Engineer: What surface does this antibody Fv cover on Protein C10 from Xenopus tropicalis?

The target sequence: MSSLQRSAPASQNVSLPLEQVKEALGEVLNALQSPTGSARLEEARENSGNDLGKVLQLLLPAAVQIQQEVLQNYGFSPDGEGVLRFARLVKSYESQDPEIAAMSSKLKSFFLPPLPLPPHAGLSAPSS

The starting design: VH: QVQLVQSGAEVKKPGASVKVSCKASGYSFIFYPINWMRQAPGQGLEWMGWIYPLILDTKYADKFQGRVTFTLDTSISTAYMELSRLRSDDTAVYYCARHYYSGGIYLLYWGQGTLVTVSS VL: DVVMTQSPLSLPVTLGQPASISCRSSQSFVDLGGYAILHWYLQKPGQSPQLLIYKISNRFSGVPDRFSGSGSGTDFTLKISRVEAEDVGVYYCMQDNFRTITFGQGTKLEIK

This is the structural model for those sequences.
């Protein structure tokens, strides 16, 4: 019964103040690192074996879904467009707030493969 | 069935800008970076950088930093590369390409190339 | 900054003879299974580059078995056991760590 009864339509132009963006980032990171979120990501990783490409194929949709589930509480649509709008909003605050920048960098790492190790590093424990 | 279709050839004068499009189809656009390369006549391939829709992040090769901008229109699954302050040595074929994620990570799907000619 | 150095840059070869192309990287990266992320591409005249060999030695689908790749550390080699007319083009080695991509200078193979 608020003047925002169409918050889903208004979510197409979501504009959150800095503190709400920081809160949303924190909740997304907490969800990805939670027991439930970690289990979902670990299942995807186990199904990938040592194939770095397959890790990306399976892990990315799982991580995106976890992010989308949190972002719905902030008015973002539950699709790729909602994820992109959040990314734009975060980027607009990164230069203003070092904590947002750090949290954003940590979030992005869930969507990139790990940096490869030098060959003489003696890789004795393969990931799965 | 993955396809990358680029915009047509362009002729530009020095000092102008060019914007090349790369329309993607056959896959979920946001999950894969679009990489941009170029190749001057008789020269090797140069990587210019990438744009990653999922995290809205860009990486520009040092040589092109400050002159190149990558953008997206996700509603039509299209990436754009804009190169400004063109010089004659920017004459090249420009390519977009996408990674393949099986058995490794490598560029498998390439656009057909866009010839940009810079001449007075 | 990774630098990829190919040798030779020009490779005239008699039909039916072997050919060998060297690629050296200033630094090499490995994937989760410990395999170097080093690929080979062939660009035939007038065409976009096409994948030939991925992860040092794996032939891509449809690539003839006269092509083979080998190497370790920072030194890699592409071999063609018997060169055919259709092998003409420019060969590139490439490293891709999903952050940056570096190509070698290219090796132009011609039939002499």
């Amino acid at each position: 019964m608020s003047s925002l009864q169409r918050s889903a339509p208004a979510s197409q132009n979501v504009s959150l103040p800095l503190e709400q963006v920081k809160e949303a980032l924190g909740e997304v990171l907490n969800a990805l690192q939670s027991p439930t979120g970690s289990a979902r990501l670990e299942e995807a990783r186990e199904n990938s074996g040592n194939d770095l490409g397959k890790v990306l194929q399976l892990l990315l949709p799982a991580a995106v879904q976890i992010q989308q589930e949190v972002l719905q509480n902030y008015g973002f649509s539950p699709d790729g467009e909602g994820v992109l709008r959040f990314a734009r909003l975060v980027k607009s605050y990164e230069s203003q707030d070092p904590e947002i920048a750090a949290m954003s960098s940590k979030l992005k790492s869930f969507f990139l493969p790990p940096l490869p190790l030098p060959p003489h590093a003696g890789l004795s424990a393969p990931s799965s | 069935q993955v396809q990358l279709v680029q915009s047509g050839a362009e002729v530009k004068k020095p000092g102008a800008s060019v914007k090349v499009s790369c329309k993607a189809s056959g896959y979920s656009f946001i999950f894969y970076p679009i990489n941009w390369m170029r190749q001057a006549p008789g020269q090797g391939l140069e990587w210019m950088g990438w744009i990653y829709p999922l995290i809205l992040d860009t990486k520009y090769a040092d040589k092109f930093q400050g002159r190149v901008t990558f953008t997206l229109d996700t509603s039509i699954s299209t990436a754009y590369m804009e190169l400004s302050r063109l010089r004659s040595d920017d004459t090249a074929v420009y390519y977009c390409a996408r990674h393949y994620y099986s058995g490794g990570i490598y560029l498998l799907y390439w656009g057909q190339g866009t010839l940009v000619t810079v001449s007075s | 900054d990774v630098v990829m150095t190919q040798s030779p840059l020009s490779l005239p070869v008699t039909l039916g003879q072997p050919a060998s192309i060297s690629c050296r990287s200033s630094q090499s990266f490995v994937d989760l299974g410990g395999y170097a992320i080093l690929h080979w591409y062939l660009q035939k005249p007038g065409q976009s580059p096409q994948l030939l060999i991925y992860k040092i030695s794996n032939r891509f689908s449809g690539v003839p078995d006269r092509f083979s790749g080998s190497g370790s550390g920072t030194d890699f080699t592409l071999k063609i056991s018997r060169v055919e007319a259709e092998d003409v083009g420019v060969y590139y080695c490439m490293q891709d760590n999903f952050r940056t991509i570096t190509f070698g200078q290219g090796t132009k193979l011609e039939i002499k």

Analyst: It covers a largely nonpolar patch of helices, edged with charged residues, and an adjoining proline-rich loop. All structures and effects here are computed predictions, with no experiment to confirm them. Numbering is sequential along each chain. Each candidate is compared with the working design, the best so far, and its changes carry forward only if it improves on that.

Engineer: Light-chain R99 rests against target L112 and L115 and hydrogen-bonds to the P113 backbone. What does R99Y do?

Analyst: It is predicted to strengthen binding and enters the working design. Tyrosine keeps those contacts and adds packing against target P113 as the pose shifts. An aromatic ring probably suits this leucine and proline surface better than a charged group.

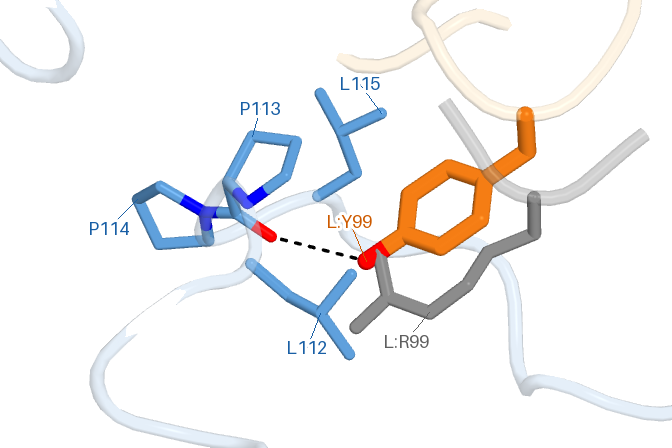
Light-chain R99Y beside target L112 to L115, with the old side chain gray, the new one orange and target residues blue. Only one of the repeated predictions is pictured each time, with dashes for its possible hydrogen bonds; the text counts only contacts that most of the models share.

Engineer: How about heavy-chain I30H with S102K? The isoleucine contacts target G80, while the serine grazes target D51, G53 and Q57.

Analyst: The pair is predicted to be neutral. Histidine contacts target G80, E81 and L84, hydrogen-bonding to E81, while lysine only brushes Q57. Losses elsewhere may offset the gains.

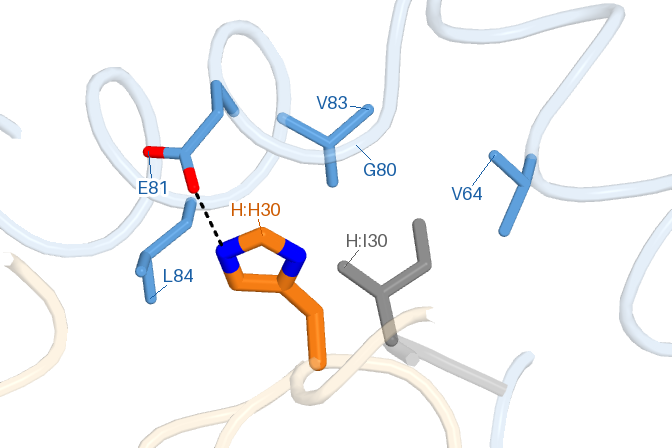
Heavy-chain I30H with target V64, G80, E81, V83 and L84.

Engineer: Heavy-chain G103 hydrogen-bonds through its backbone to target D51. And G103D?

Analyst: It slightly outperforms in silico and is kept. The aspartate sits near the equally negative target D51, which hardly explains a gain. Heavy-chain S102 gains a backbone hydrogen bond with target K54, and replacing flexible glycine may steady the loop.

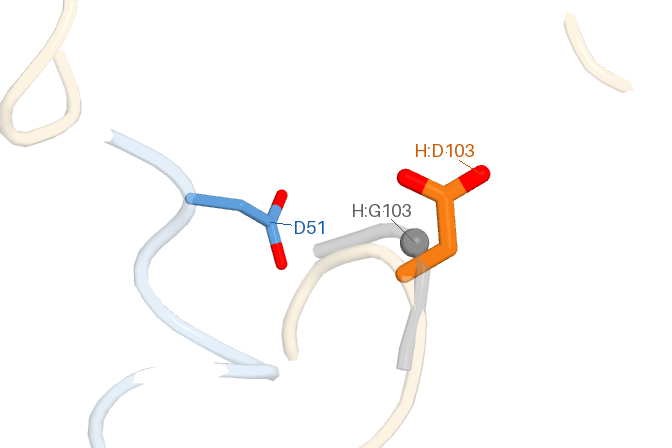
Heavy-chain G103D beside target D51.

Engineer: What about heavy-chain F31E with G104D? The phenylalanine lies against target V64 and G80, and the glycine backbone bonds to target D51.

Analyst: This candidate ties with the working design in silico. Glutamate finds no lasting contact, and aspartate skims target L52 and G53. In the shifted pose, a salt bridge from heavy-chain D103 to target K54 may compensate.

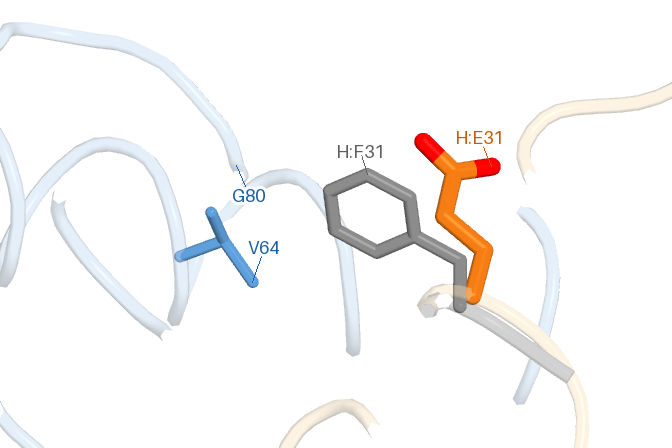
Heavy-chain F31E with target V64 and G80.

Engineer: Light-chain L32 touches target N50 and P114 and shares a backbone hydrogen bond with N50. What happens with L32S?

Analyst: Predicted binding stays about the same. Serine loses those contacts, but others appear, including a salt bridge between heavy-chain D57 and target K108, so the leucine seems dispensable.

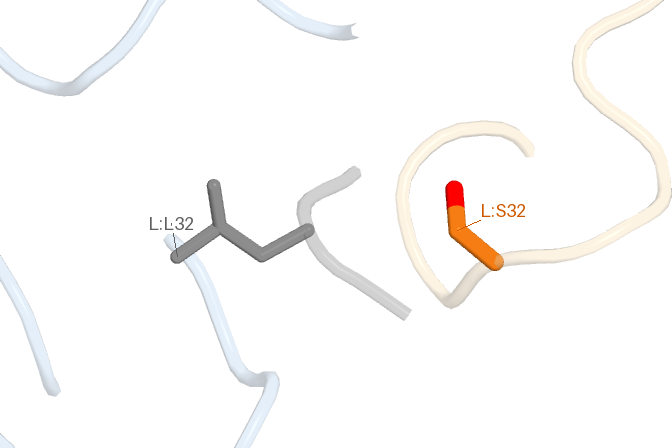
Light-chain L32S, with the old binder overlaid on the new pose and no target residue near enough to draw.

Engineer: Light-chain K55 forms a salt bridge with target D51. How does K55N fare?

Analyst: It is predicted to be neutral. The bridge disappears and the pose shifts, bringing heavy-chain L54 against target L60 and heavy-chain I105 against target L56. That nonpolar packing may cover the loss.

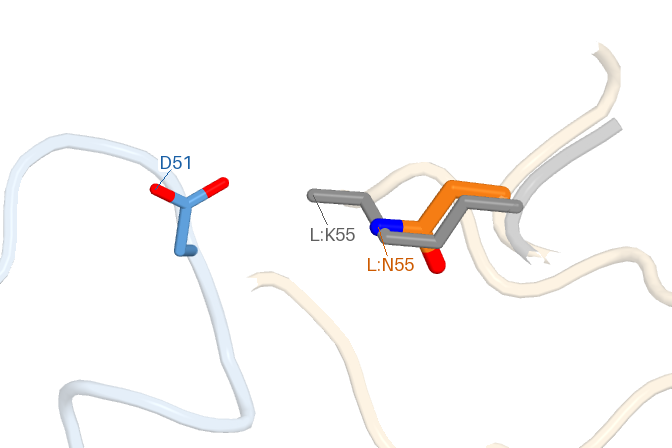
Light-chain K55N beside target D51.

Engineer: Heavy-chain D103 sits near the like charge of target D51. What does D103H give?

Analyst: No appreciable difference is predicted. The pose moves and histidine only grazes target D51, suggesting that the repulsion costs little.

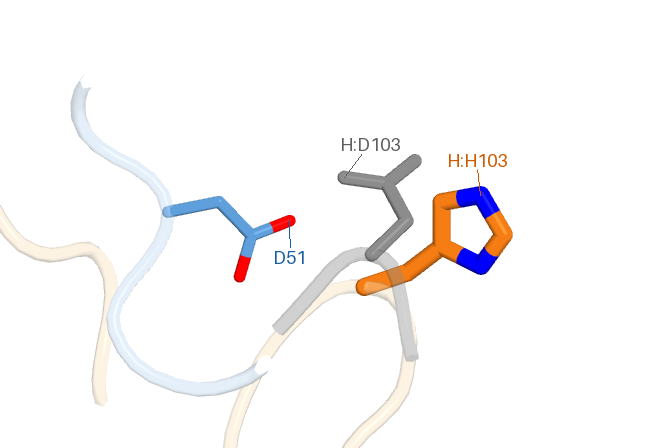
Heavy-chain D103H beside target D51.

Engineer: Consider heavy-chain L56E with light-chain S28R. The leucine lies along target L84, A87, R88 and K91, and the serine has no regular partner.

Analyst: Together they are neutral in silico. Glutamate retains most of the packing and forms a salt bridge with target R88, while arginine stays unengaged. The cost of partly burying a charge may cancel the bridge's benefit.

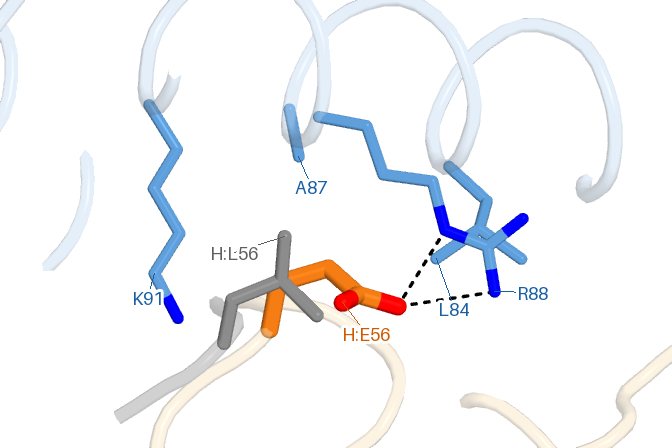
Heavy-chain L56E with target L84, A87, R88 and K91.

Engineer: And heavy-chain F31E alone, replacing the ring that meets target V64 and G80?

Analyst: The complex is predicted to be about as stable as before. Glutamate again makes no persistent contact, so the ring apparently contributes little, though new light-chain contacts with target H120 and L123 could mask a loss.

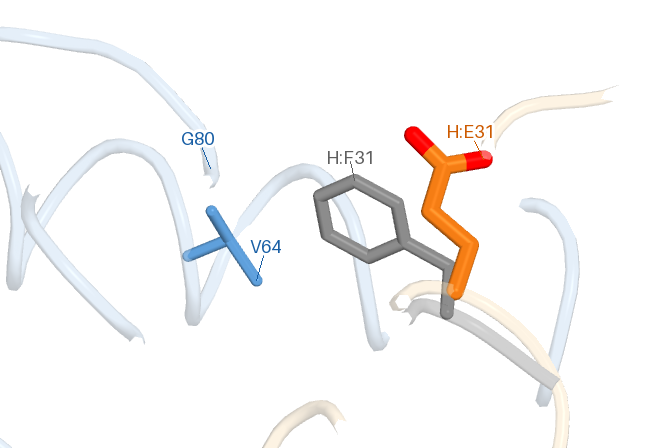
Heavy-chain F31E near target V64 and G80.

Engineer: What of heavy-chain Y101L with light-chain G33S? The tyrosine leans on target L56, and the glycine shares a backbone hydrogen bond with target N50.

Analyst: The candidate slightly underperforms in silico. Leucine still meets target L56, and serine contacts and hydrogen-bonds to target N50. Heavy-chain F31 loses target V64, but the contacts give no clear explanation, and neither change can be blamed alone.

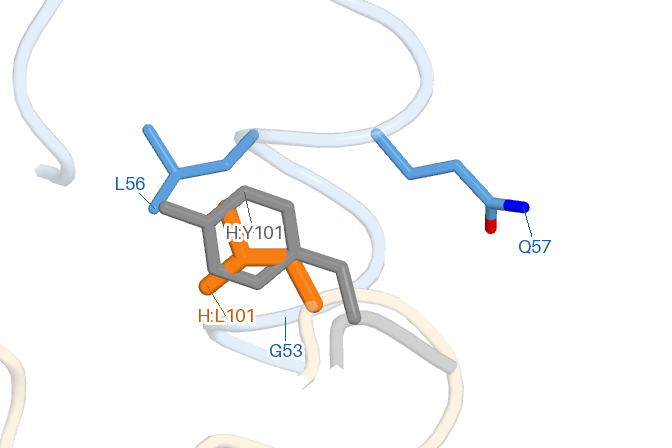
Heavy-chain Y101L with target G53, L56 and Q57.

Engineer: Light-chain I37 just reaches target L52. Does I37V matter?

Analyst: It is predicted to be neutral. The shorter valine gives up a contact that is probably too marginal to count.

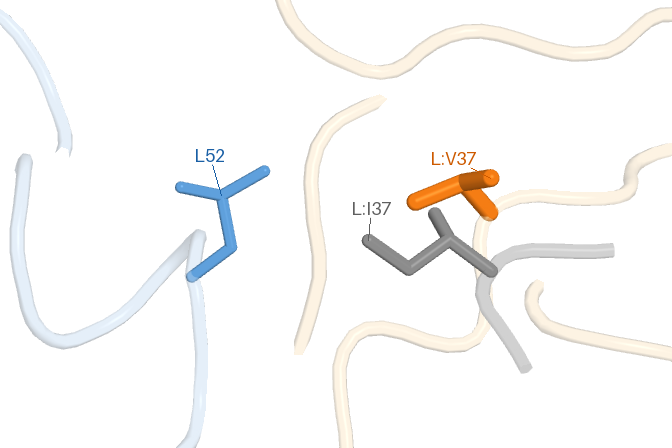
Light-chain I37V beside target L52.

Engineer: Take light-chain D31L with G33N. The aspartate brushes target N50 and L52, and the glycine has its backbone bond with N50.

Analyst: Predicted binding holds level. The pose shifts, leucine skims target L52 and P116, and asparagine has no stable partner. This stretch of the light-chain loop seems tolerant.

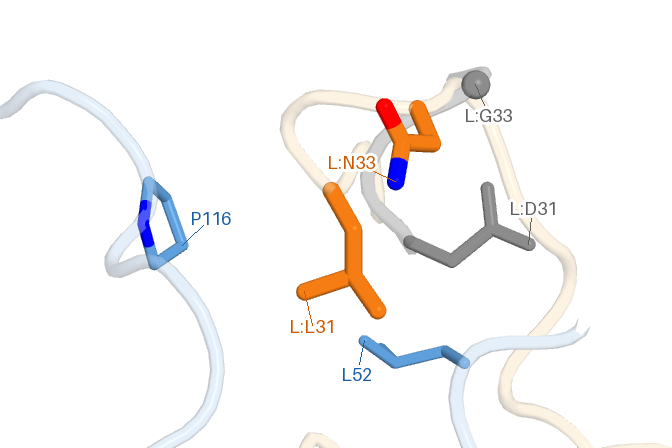
Light-chain D31L and G33N near target L52 and P116, with the old binder overlaid on the new pose.

Engineer: Heavy-chain Y52 hydrogen-bonds to the target F111 backbone and touches target L112. What about Y52F?

Analyst: It matches the working design in silico. The ring stays against target L112 without the hydrogen bond. The hydroxyl looks optional, although the shifted pose adds contacts with target P126 and S128 that may compensate.

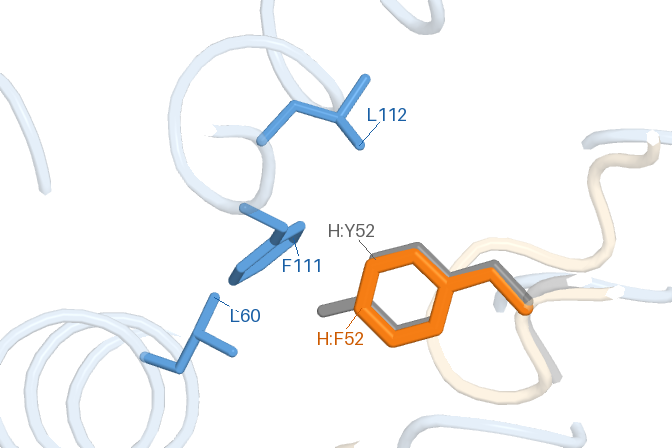
Heavy-chain Y52F with target L60, F111 and L112.

Engineer: Light-chain K55H replaces the lysine paired with target D51. How does it compare?

Analyst: The prediction is neutral. Histidine holds no contact, and the pose adjusts. As with asparagine, other contacts appear able to replace this salt bridge.

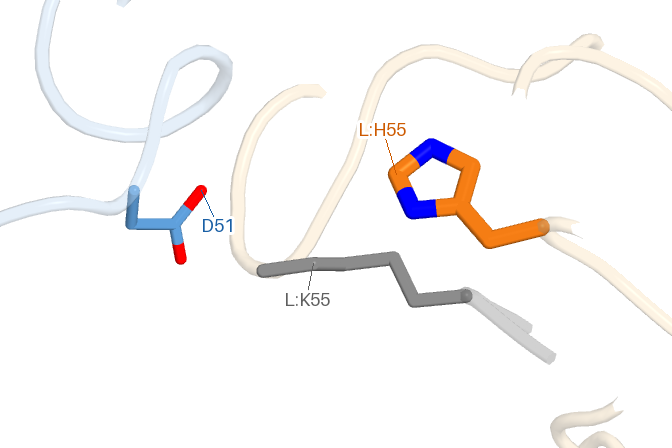
Light-chain K55H beside target D51.

Engineer: Heavy-chain D103K reverses the charge next to target D51. What follows?

Analyst: It performs about equally in silico. Lysine bonds to target D51 through its backbone, without a salt bridge. Since aspartate, histidine and lysine fare alike, any small advantage over glycine probably reflects loop shape more than charge.

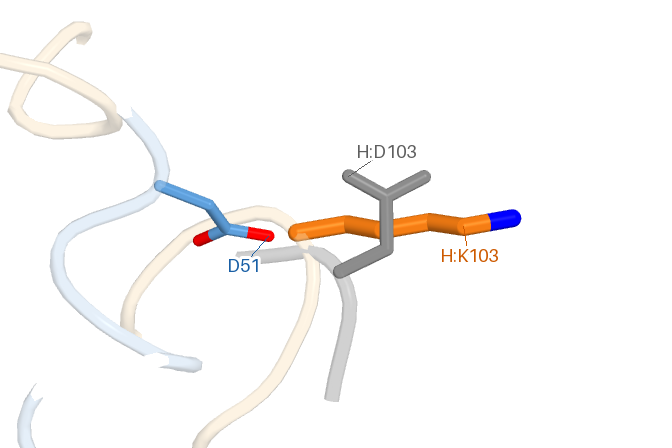
Heavy-chain D103K beside target D51.

Engineer: How about light-chain N97D with F98L? The asparagine grazes target L52, and the phenylalanine contacts target L56, L112 and P113.

Analyst: The pair is predicted to destabilize the complex greatly. The pose shifts, leaving aspartate against target P116 and leucine against L115 and P116, and bonds to target D51 and K54 vanish. The ring may be what bridges the target's helix and loop, but the added charge could also be responsible.

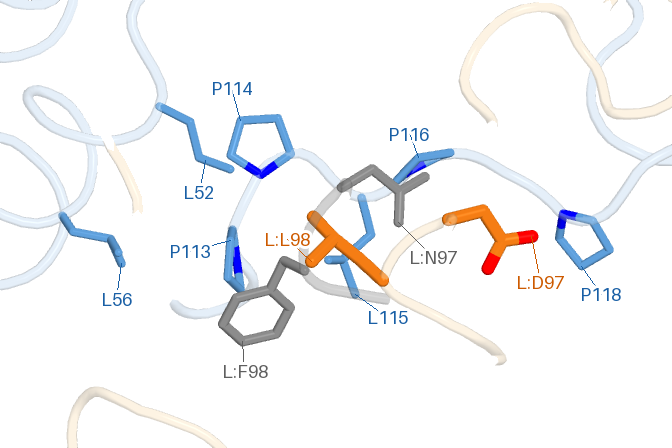
Light-chain F98L and N97D with target L52, L56, P113 to P116, and P118.

Engineer: And heavy-chain F31M with light-chain T100I? The phenylalanine meets target V64 and G80, while the threonine has no consistent target contact.

Analyst: The pair is predicted to be beneficial and is kept. Methionine settles against target L60 and V64, where its flexible nonpolar side chain may fit better. Isoleucine stays off the target but might support its own loop, so the credit cannot be divided.

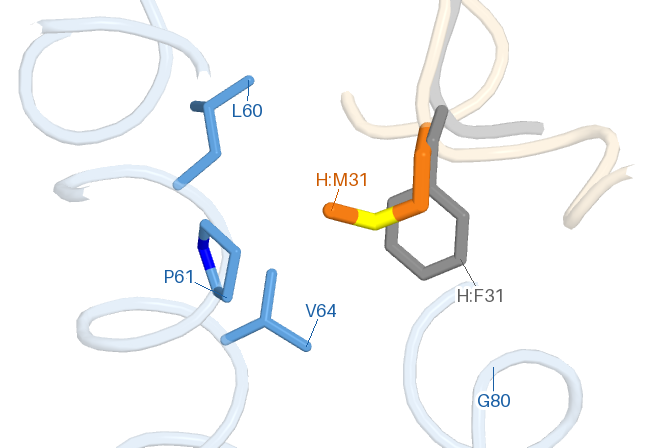
Heavy-chain F31M with target L60, P61, V64 and G80.

Engineer: Which design is best overall?

Analyst: The one carrying heavy-chain F31M and G103D with light-chain R99Y and T100I. It far outperforms the start in silico, with a confidently predicted interface.

Its sequence: VH: QVQLVQSGAEVKKPGASVKVSCKASGYSFIMYPINWMRQAPGQGLEWMGWIYPLILDTKYADKFQGRVTFTLDTSISTAYMELSRLRSDDTAVYYCARHYYSDGIYLLYWGQGTLVTVSS VL: DVVMTQSPLSLPVTLGQPASISCRSSQSFVDLGGYAILHWYLQKPGQSPQLLIYKISNRFSGVPDRFSGSGSGTDFTLKISRVEAEDVGVYYCMQDNFYIITFGQGTKLEIK

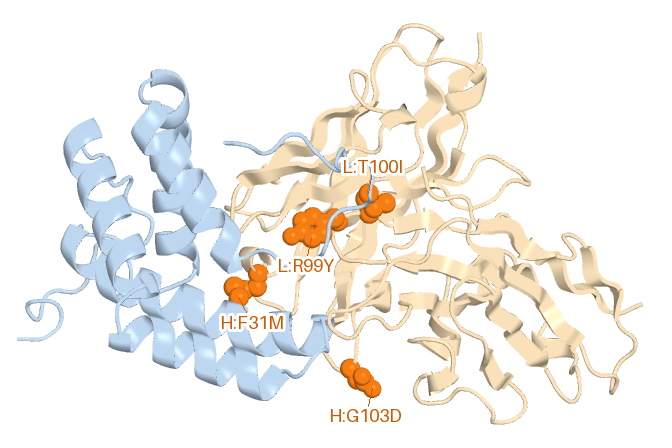
The whole final complex, with the target pale blue, the binder pale orange and side chains that differ from the start as orange spheres.

Engineer: What does this target want from a binder?

Analyst: The predictions favor nonpolar packing, especially aromatic rings at light-chain 98 and 99 covering target L56, L112, P113 and L115. Heavy-chain Y52, L54 and I55 cover target V64, F111 and L112. A plain ring suffices at the first, while the other two are untested. Methionine at heavy-chain 31 is favored together with isoleucine at light-chain 100, and a residue other than glycine appears slightly preferable at heavy-chain 103.

Candidates that add or remove salt bridges around target D51 and R88 generally come out level when the central packing survives. The predictions mildly disfavor heavy-chain Y101L with light-chain G33S. Above all, they argue against light-chain N97D with F98L, which adds a charge and removes the ring spanning the target's helix and proline-rich loop.